Nanobody variants against a thioredoxin family protein

The target was a thioredoxin family protein: MRFPRWIFAAVMLMAAATARPSTRTIYPDPAQAHADIAAALKTAAATHKHVLLDFGGNWCGDCIVLDMYFHNQQNRPLLDANYVVVHINVGHLDENLDIARRYQVPVEHGVPEVAVLSETGKLLYSSRTKELELAVQRSDESAVTRFLIQWKPSKQGCSMMATNC

The starting nanobody, numbered sequentially rather than by an antibody scheme, was: QVQLVESGGGVVQPGRSLRLSCAASGFIEEILLMGWYRQAPGKQRELVASIVVEFDATNYADSVKGRFTISRDNSKNTMYLQMNSLKPEDTAVYYCATYAYVRGSTTPSLHWGQGTQVTVSS

Co-folded model of the target and the binder:
């Protein structure tokens, strides 16, 4: 009556059913946001980078265009060298609002919105107006470049008072 | 490799219409966004219209809103820009662009067409 190996084989076959995701997107499942931030802070501390929180949604055309500008030929080296990017999915402005409030990002006024954290999680920048949304609307890719330069980590041993930074 | 091929540019009088087409080909796995940019002589390239493919969500620059219409044919990976009531300030090279996942990549990448000239003059 008892069948040991054939039952185990049937269980192993069930594990092969998850072949591939149907669609790849920039903003992951909203439920991932807290874990993604924690992982990014760990990476940022290990690599001396800032964390760039990118609040948006996959339905948001301006959000996708901003991601294009972050990853264009000029900006990608700056981004990769200085930042750990976390895409925070806000649904239709109704998900992860606790995270947005924590980092003073007014997602209820629209997306895209961003925040910059130090490697230790200190808030350095929060978009309280539509600065990057306006850069996208005006096709001002250089505004994104200036933003990335402005908020990247300082050279070790540099301060705002030093002239050689 | 991704290729974008534009067509439909030309010289027209003010008030007339043109329809631009962009056909995407190659090993494209998922297109996130398709868009039309333009660059006039001596100016920076600007986004004219875009469509978020999964949602068919469109967006337009204020200067073309109400005159231009972006659309796509889902069955052919083809995007269109219908340009009505053309003005001299619409004179530019028009580029199509995609932001897409391509075969063998885990991150999306930006791809550009070669551009097509639109000239609006009397």
């Amino acid at each position: 009556m008892r069948f040991p190996r054939w039952i185990f084989a049937a269980v192993m076959l069930m594990a092969a059913a998850t072949a591939r995701p149907s669609t790849r997107t920039i903003y992951p499942d909203p439920a991932q946001a807290h874990a993604d931030i924690a992982a990014a802070l760990k990476t940022a501390a290990a690599t001396h980078k800032h964390v760039l929180l990118d609040f948006g949604g996959n339905w948001c055309g301006d959000c996708i265009v901003l991601d294009m500008y972050f990853h264009n030929q000029q900006n990608r080296p700056l981004l990769d060298a200085n930042y750990v990017v976390v895409h925070i999915n806000v649904g239709h402005l109704d998900e992860n609002l606790d995270i947005a409030r924590r980092y003073q990002v007014p997602v209820e006024h629209g997306v895209p919105e961003v925040a910059v954290l130090s490697e230790t999680g200190k808030l350095l920048y929060s978009s309280r107006t539509k600065e990057l949304e306006l850069a996208v609307q005006r096709s001002d890719e250089s505004a994104v470049t200036r933003f990335l330069i402005q908020w990247k980590p300082s050279k070790q041993g540099c301060s705002m008072m030093a002239t050689n930074c | 490799q991704v290729q974008l091929v534009e067509s439909g540019g030309g010289v027209v009088q003010p008030g007339r219409s043109l329809r631009l087409s962009c056909a995407a080909s190659g090993f494209i796995e998922e297109i996130l966004l398709m868009g039309w940019y333009r660059q006039a002589p001596g100016k920076q390239r600007e986004l004219v219209a875009s469509i978020v493919v999964e949602f068919d969500a469109t967006n337009y620059a204020d200067s073309v809103k109400g005159r231009f219409t972006i659309s796509r044919d889902n069955s052919k990976n083809t995007m269109y820009l219908q340009m009505n009531s053309l003005k001299p300030e619409d004179t530019a090279v028009y580029y199509c662009a995609t932001y897409a996942y391509v075969r063998g990549s885990t991150t999306p990448s930006l791809h550009w067409g070669q551009g097509t000239q639109v000239t609006v003059s009397s």

All structures and outcomes described here were computed, and none was confirmed by experiment.

1. Mutating valine 52 to tyrosine in the starting nanobody shifted predicted binding sharply for the worse. Val52, in CDR2, had rested against Ile64 on a target helix, and with tyrosine there the binder could not be placed reliably. A compact aliphatic group suits this contact, and a phenol ring probably needed more room than was available. The starting design was kept.

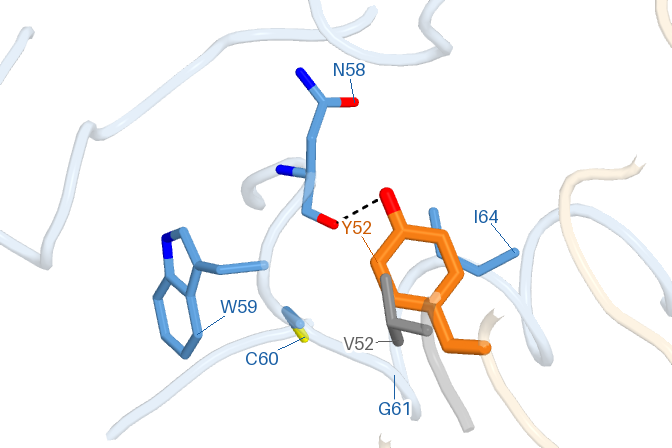
Valine 52 to tyrosine, with the old side chain in gray, the new one in orange, and target residues including Trp59, Gly61 and Ile64 in blue. In every panel, a dashed line is a polar contact in that particular model; the text follows the consensus of the predictions, so the two can differ.

2. When glutamate 29 was changed to alanine, recognition of the target was predicted to deteriorate badly. This CDR1 glutamate had formed a salt bridge with Arg24 in a target loop. A methyl group cannot replace that charge pair, and the variant had no well-defined binding mode, which suggested that the bridge helped anchor CDR1.

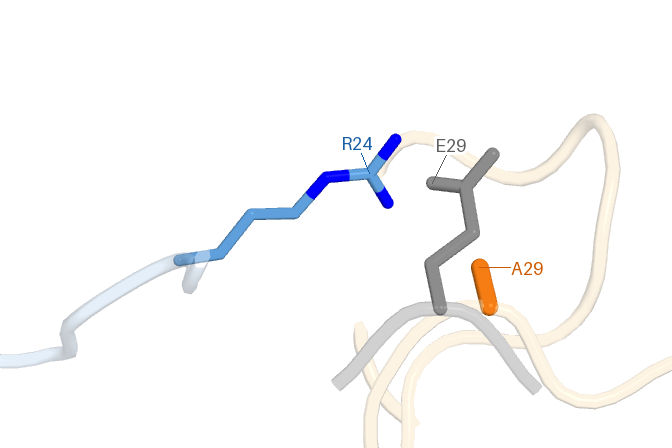
Glutamate 29 to alanine, beside target Arg24.

3. With alanine 100 changed to valine, the modelled binder underperformed the best design so far. Ala100, in CDR3, had made no consistent contact with the target, so the contacts did not explain the loss or the variant's uncertain placement. A branched side chain may have disturbed the loop between the binder's Tyr99 and Tyr101, which both touched the target.

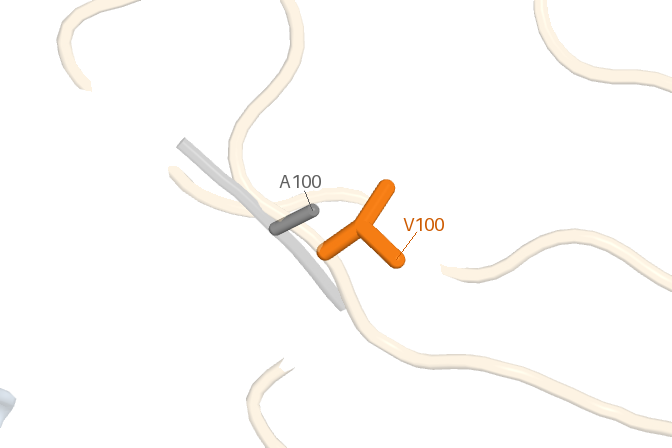
Alanine 100 to valine, with no target residue near enough to be drawn.

4. Leucine 33 to tyrosine, asparagine 59 to tyrosine, tyrosine 99 to arginine and tyrosine 101 to glutamate together shifted computed binding very unfavorably. Leu33 had lain against target Ile64 and Val65, and Asn59 had hydrogen-bonded to target Asp62. Tyr99 had covered the target's Ile26, Ile64 and Met68 while hydrogen-bonding to its Asp67, and Tyr101 had leaned on target Arg24 and bonded to the Thr25 backbone. No convincing complex emerged for the variant. Replacing the CDR3 rings with charged groups plausibly cost nonpolar packing, but the blame could not be assigned to any single mutation.

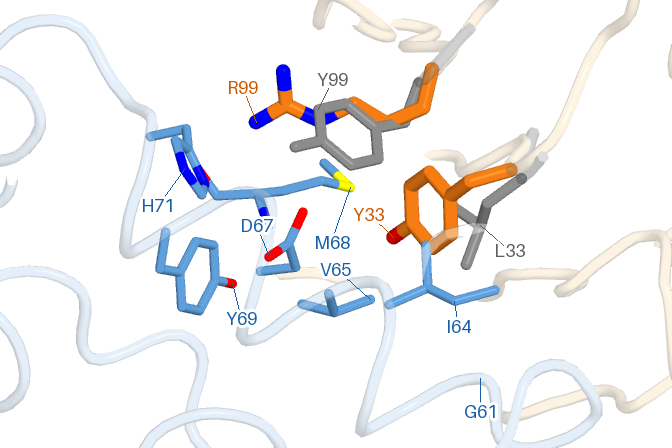
Tyrosine 99 to arginine and leucine 33 to tyrosine, superimposed on the earlier pose near target Ile64, Val65, Asp67 and Met68.

5. On mutation of glutamate 29 to tyrosine, recognition was expected to deteriorate. The salt bridge to target Arg24 was again removed, and the binder's position became uncertain. An aromatic ring can lie against a guanidinium group, which might explain why the loss was milder than with alanine, but neither neutral residue stood in for the carboxylate.

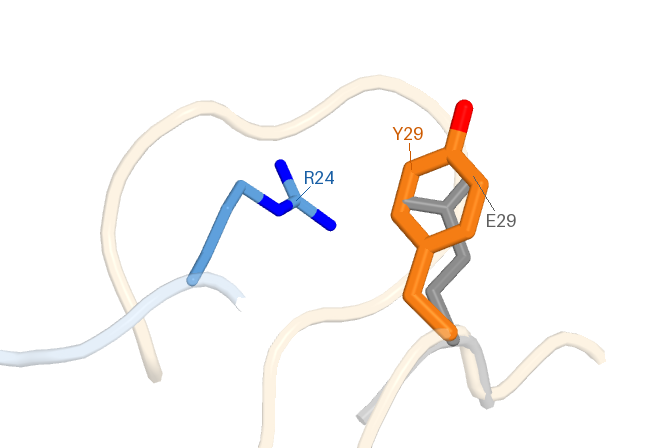
Glutamate 29 to tyrosine, superimposed on the earlier pose beside target Arg24.

6. Carrying glutamate 30 to threonine, asparagine 59 to tyrosine, tyrosine 99 to lysine and tyrosine 101 to aspartate, the binder was predicted to fall far short of the best design so far. Glu30, in CDR1, had hydrogen-bonded to the backbone of target Thr23 and Arg24 and paired with the arginine's charge. The variant found no dependable orientation. As in variant 4, the CDR3 tyrosines had become charged residues, a likely liability beside nonpolar surface, although the accompanying mutations may have contributed.

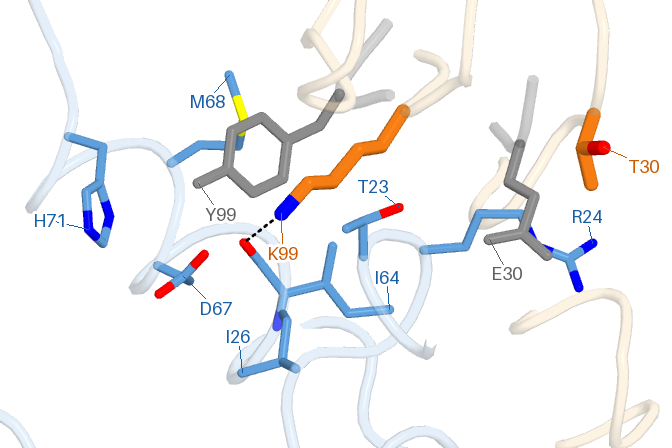
Tyrosine 99 to lysine and glutamate 30 to threonine, with target residues including Thr23, Arg24, Ile64, Asp67 and Met68.

7. Leucine 32 to tryptophan, valine 52 to tyrosine, glutamate 54 to alanine and tyrosine 101 to lysine, placed in the best design so far, greatly weakened predicted binding. Leu32 had made a hydrophobic contact with target Ile26, while Glu54 had only grazed target Thr23 and Thr25. The new complex was too uncertain for its contacts to be read. Tyrosine at position 52 had been very damaging alone, so this result said little about the other mutations.

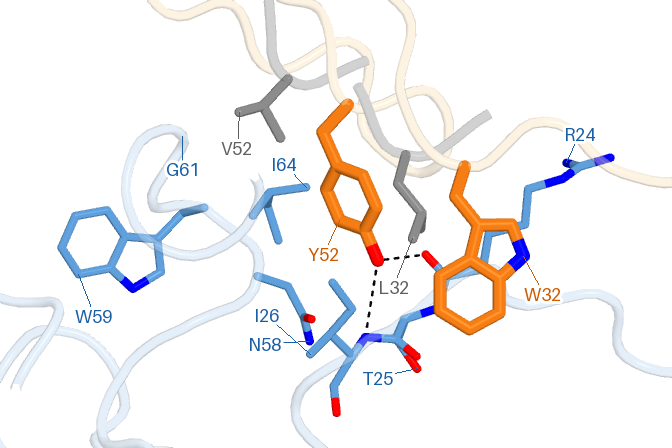
Valine 52 to tyrosine and leucine 32 to tryptophan, with target residues including Ile26, Trp59 and Ile64.

8. With asparagine 59 to tyrosine as the only mutation, recognition was predicted to continue about unaltered. Asn59, in CDR2, had hydrogen-bonded to target Asp62. The binder now adopted a different pose, in which Tyr59 lay against target Gln74 and Glu141 and hydrogen-bonded to the glutamate. Because the whole binder had moved, this did not show that tyrosine fitted the original site, and the mutation was not kept.

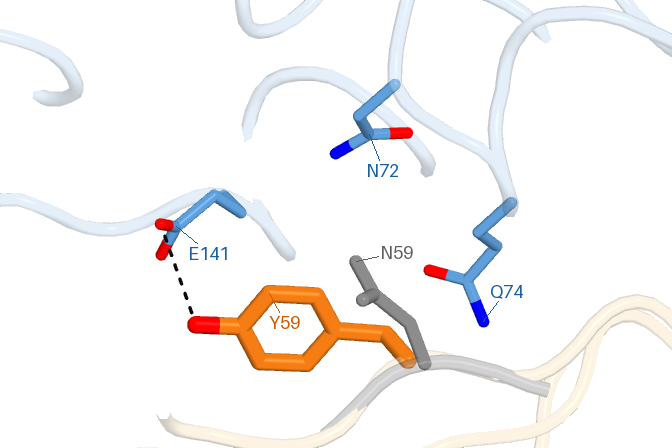
Asparagine 59 to tyrosine, with the earlier binder superimposed on the variant's pose near target Asn72, Gln74 and Glu141.

9. With proline 108 changed to tyrosine, the binder did far worse in the prediction than the best design so far. Pro108 had only brushed target Asp67, yet the variant could not be positioned with any certainty. So light a contact hardly accounted for the loss. Proline restricts the backbone and may have held CDR3 in shape, or the tyrosine may have been too bulky.

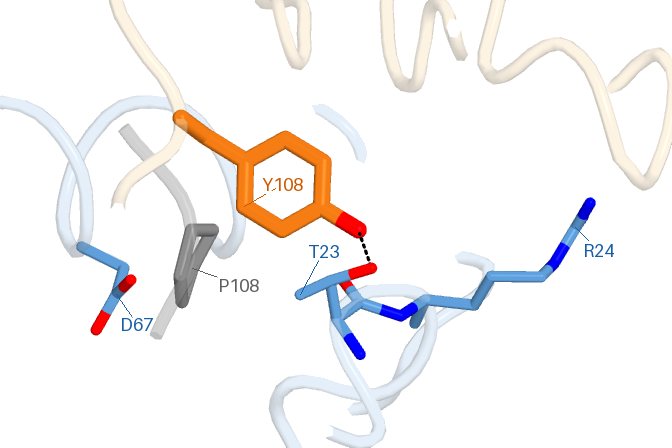
Proline 108 to tyrosine, with target Thr23, Arg24 and Asp67.

10. Glutamate 30 to serine, placed in what was still the starting design, shifted predicted binding strongly for the better. Ser30 stayed against target Thr23 but gave up the glutamate's hydrogen bonds to the target backbone and its salt bridge with Arg24. Meanwhile the binder's Thr106 gained a backbone hydrogen bond to that arginine. The smaller residue may have let the target loop settle against CDR3, with the binder's Glu29 still supplying the countercharge. This variant became the best design so far.

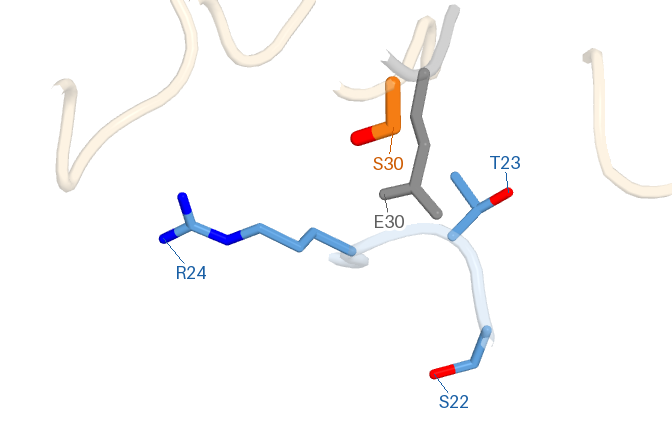
Glutamate 30 to serine, beside target Ser22, Thr23 and Arg24.

11. When glutamate 29 to aspartate, serine 30 to tyrosine, phenylalanine 55 to tyrosine and tyrosine 101 to leucine were combined, computed recognition deteriorated. The old residues had engaged the target loops at Thr23 to Thr25 and at Asn58 and Trp59. The binder now sat elsewhere, with Tyr30 on target Ala162 and Thr163, Leu101 on Met160, Tyr55 on Pro77 and Leu78, and Asp29 just reaching Met161. Altering so much around target Arg24 may have loosened the original arrangement. None of these mutations was retained.

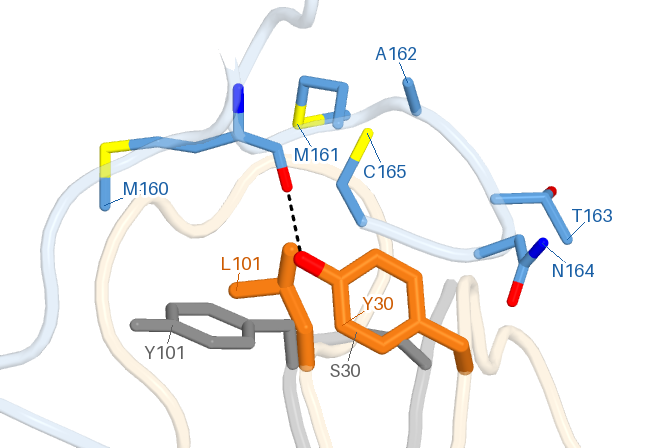
Serine 30 to tyrosine and tyrosine 101 to leucine, with the earlier binder superimposed on the variant's pose near target Met160 to Cys165.

12. With serine 30 to isoleucine, tyrosine 99 to phenylalanine, tyrosine 101 to proline and leucine 110 to proline in place, the modelled binder roughly matched the best design so far. Tyr99 had been hydrogen-bonding to target Asp67 and His71, which a phenylalanine side chain cannot do, and Leu110 had touched target Met68. The pose changed, bringing Phe99 against target Arg146 and Ile149, Pro101 against Ile149 and Gln150, and Pro110 against Arg146. The tie therefore concerned another surface and did not show that the old contacts were dispensable. The design from variant 10 was kept.

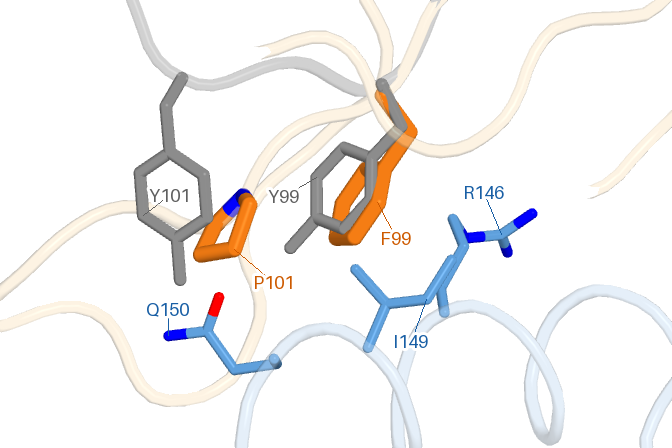
Tyrosine 99 to phenylalanine and tyrosine 101 to proline, with the earlier binder superimposed on the variant's pose near target Arg146, Ile149 and Gln150.

13. Leucine 33 to phenylalanine, arginine 103 to glutamate, serine 105 to glutamate and threonine 107 to aspartate together shifted predicted binding favorably. In the preceding best design, Leu33 had touched target Gly61 and Ile64, whereas Phe33 spread across the hydrophobic helix face of Ile64, Val65 and Met68. Thr107 had scarcely reached target Arg76, but Asp107 formed a salt bridge with it and lay against His71. Glu105 preserved a backbone hydrogen bond to target Arg24, and Glu103, like the arginine before it, made no lasting contact. Elsewhere, the binder's Leu32 regained target Ile26, while framework Tyr37 and Leu47 lost hydrogen bonds to target Tyr69 and Ser139. Fuller packing and the new charge pair were both plausible causes, though neither was isolated here. All four mutations were carried forward.

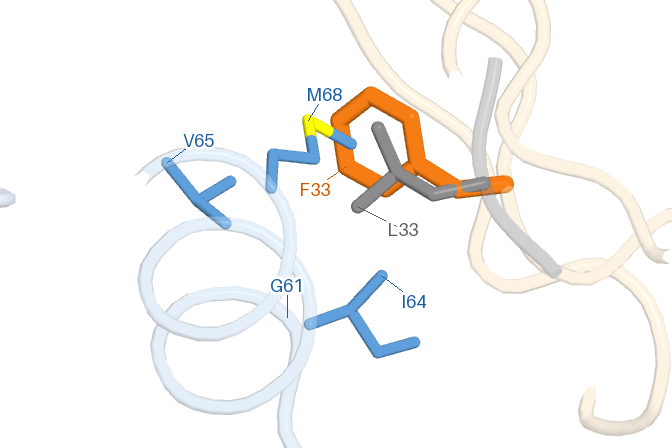
Leucine 33 to phenylalanine, with target Gly61, Ile64, Val65 and Met68.

14. Once phenylalanine 55 was changed to asparagine, recognition was predicted to improve. Phe55, in CDR2, had covered target Asn58 and Trp59. Asn55 touched only the tryptophan, but the binder's Glu54 now met both Asn58 and Trp59, and its Ser30 reached target Arg24. A smaller, polar residue apparently allowed its neighbor closer to this target loop. The mutation was kept.

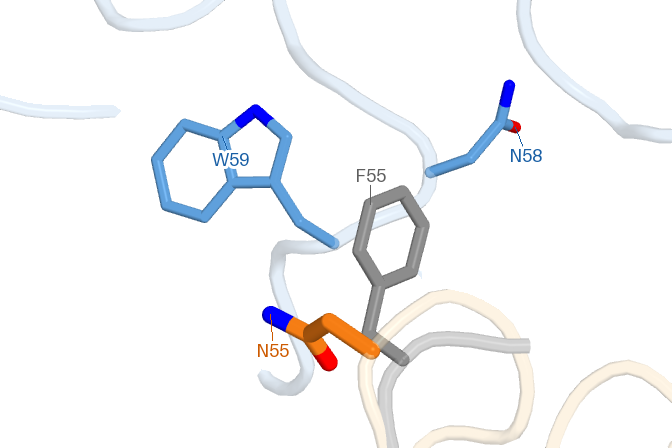
Phenylalanine 55 to asparagine, beside target Asn58 and Trp59.

15. With aspartate 107 returned to threonine, the binder was predicted to perform about as well as the best design so far. Asp107 had paired with target Arg76 but also sat near the like charge of target Asp80. Thr107 stayed against target His71 and hydrogen-bonded to Arg76. The lost attraction and the relieved repulsion may have cancelled, which suggested that this salt bridge was not essential to the gain in variant 13. Asp107 was retained.

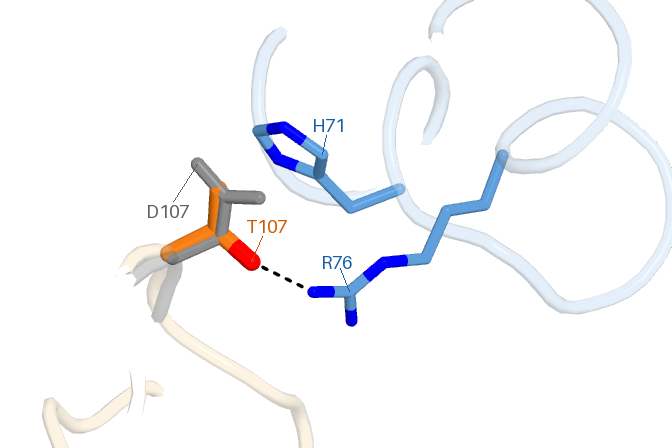
Aspartate 107 to threonine, beside target His71 and Arg76.

The best design overall was variant 14, predicted to bind far better than the starting nanobody and modelled with a confident interface. It carried glutamate 30 to serine, leucine 33 to phenylalanine, phenylalanine 55 to asparagine, arginine 103 to glutamate, serine 105 to glutamate and threonine 107 to aspartate.

Its sequence was: QVQLVESGGGVVQPGRSLRLSCAASGFIESILFMGWYRQAPGKQRELVASIVVENDATNYADSVKGRFTISRDNSKNTMYLQMNSLKPEDTAVYYCATYAYVEGETDPSLHWGQGTQVTVSS

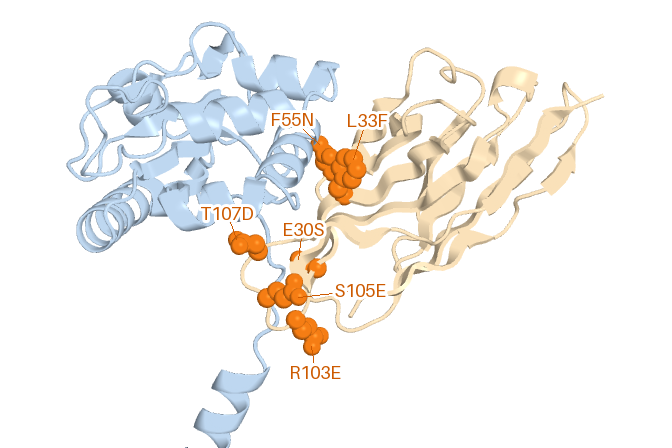
The final complex, with the target in pale blue, the binder in pale orange, and side chains that differ from the start as orange spheres.

The predictions favored a binder that covered the target's helical patch of Ile64, Val65 and Met68 with hydrophobic side chains: Phe33, a compact Val52, Leu110, and Tyr99, which also hydrogen-bonded to target Asp67 and His71. Along the target loop from Thr23 to Ile26, they favored glutamate at binder position 29 to pair with Arg24 and a small serine at 30, supported by packing from the binder's Leu32 and Tyr101 and by backbone hydrogen bonds from positions 105 and 106. Near target Trp59, asparagine suited binder position 55 better than phenylalanine, while either aspartate or threonine served at 107, opposite target Arg76.

The predictions argued against removing the charge at binder position 29, enlarging Val52 or Ala100, and putting tyrosine in place of Pro108. Charged residues at 99 and 101 also looked unfavorable, although they were tested only in combinations. A salt bridge was worth judging by its surroundings, since in these models the one at position 29 appeared important, the one at 107 was optional, and the one at 30 was better traded for a serine.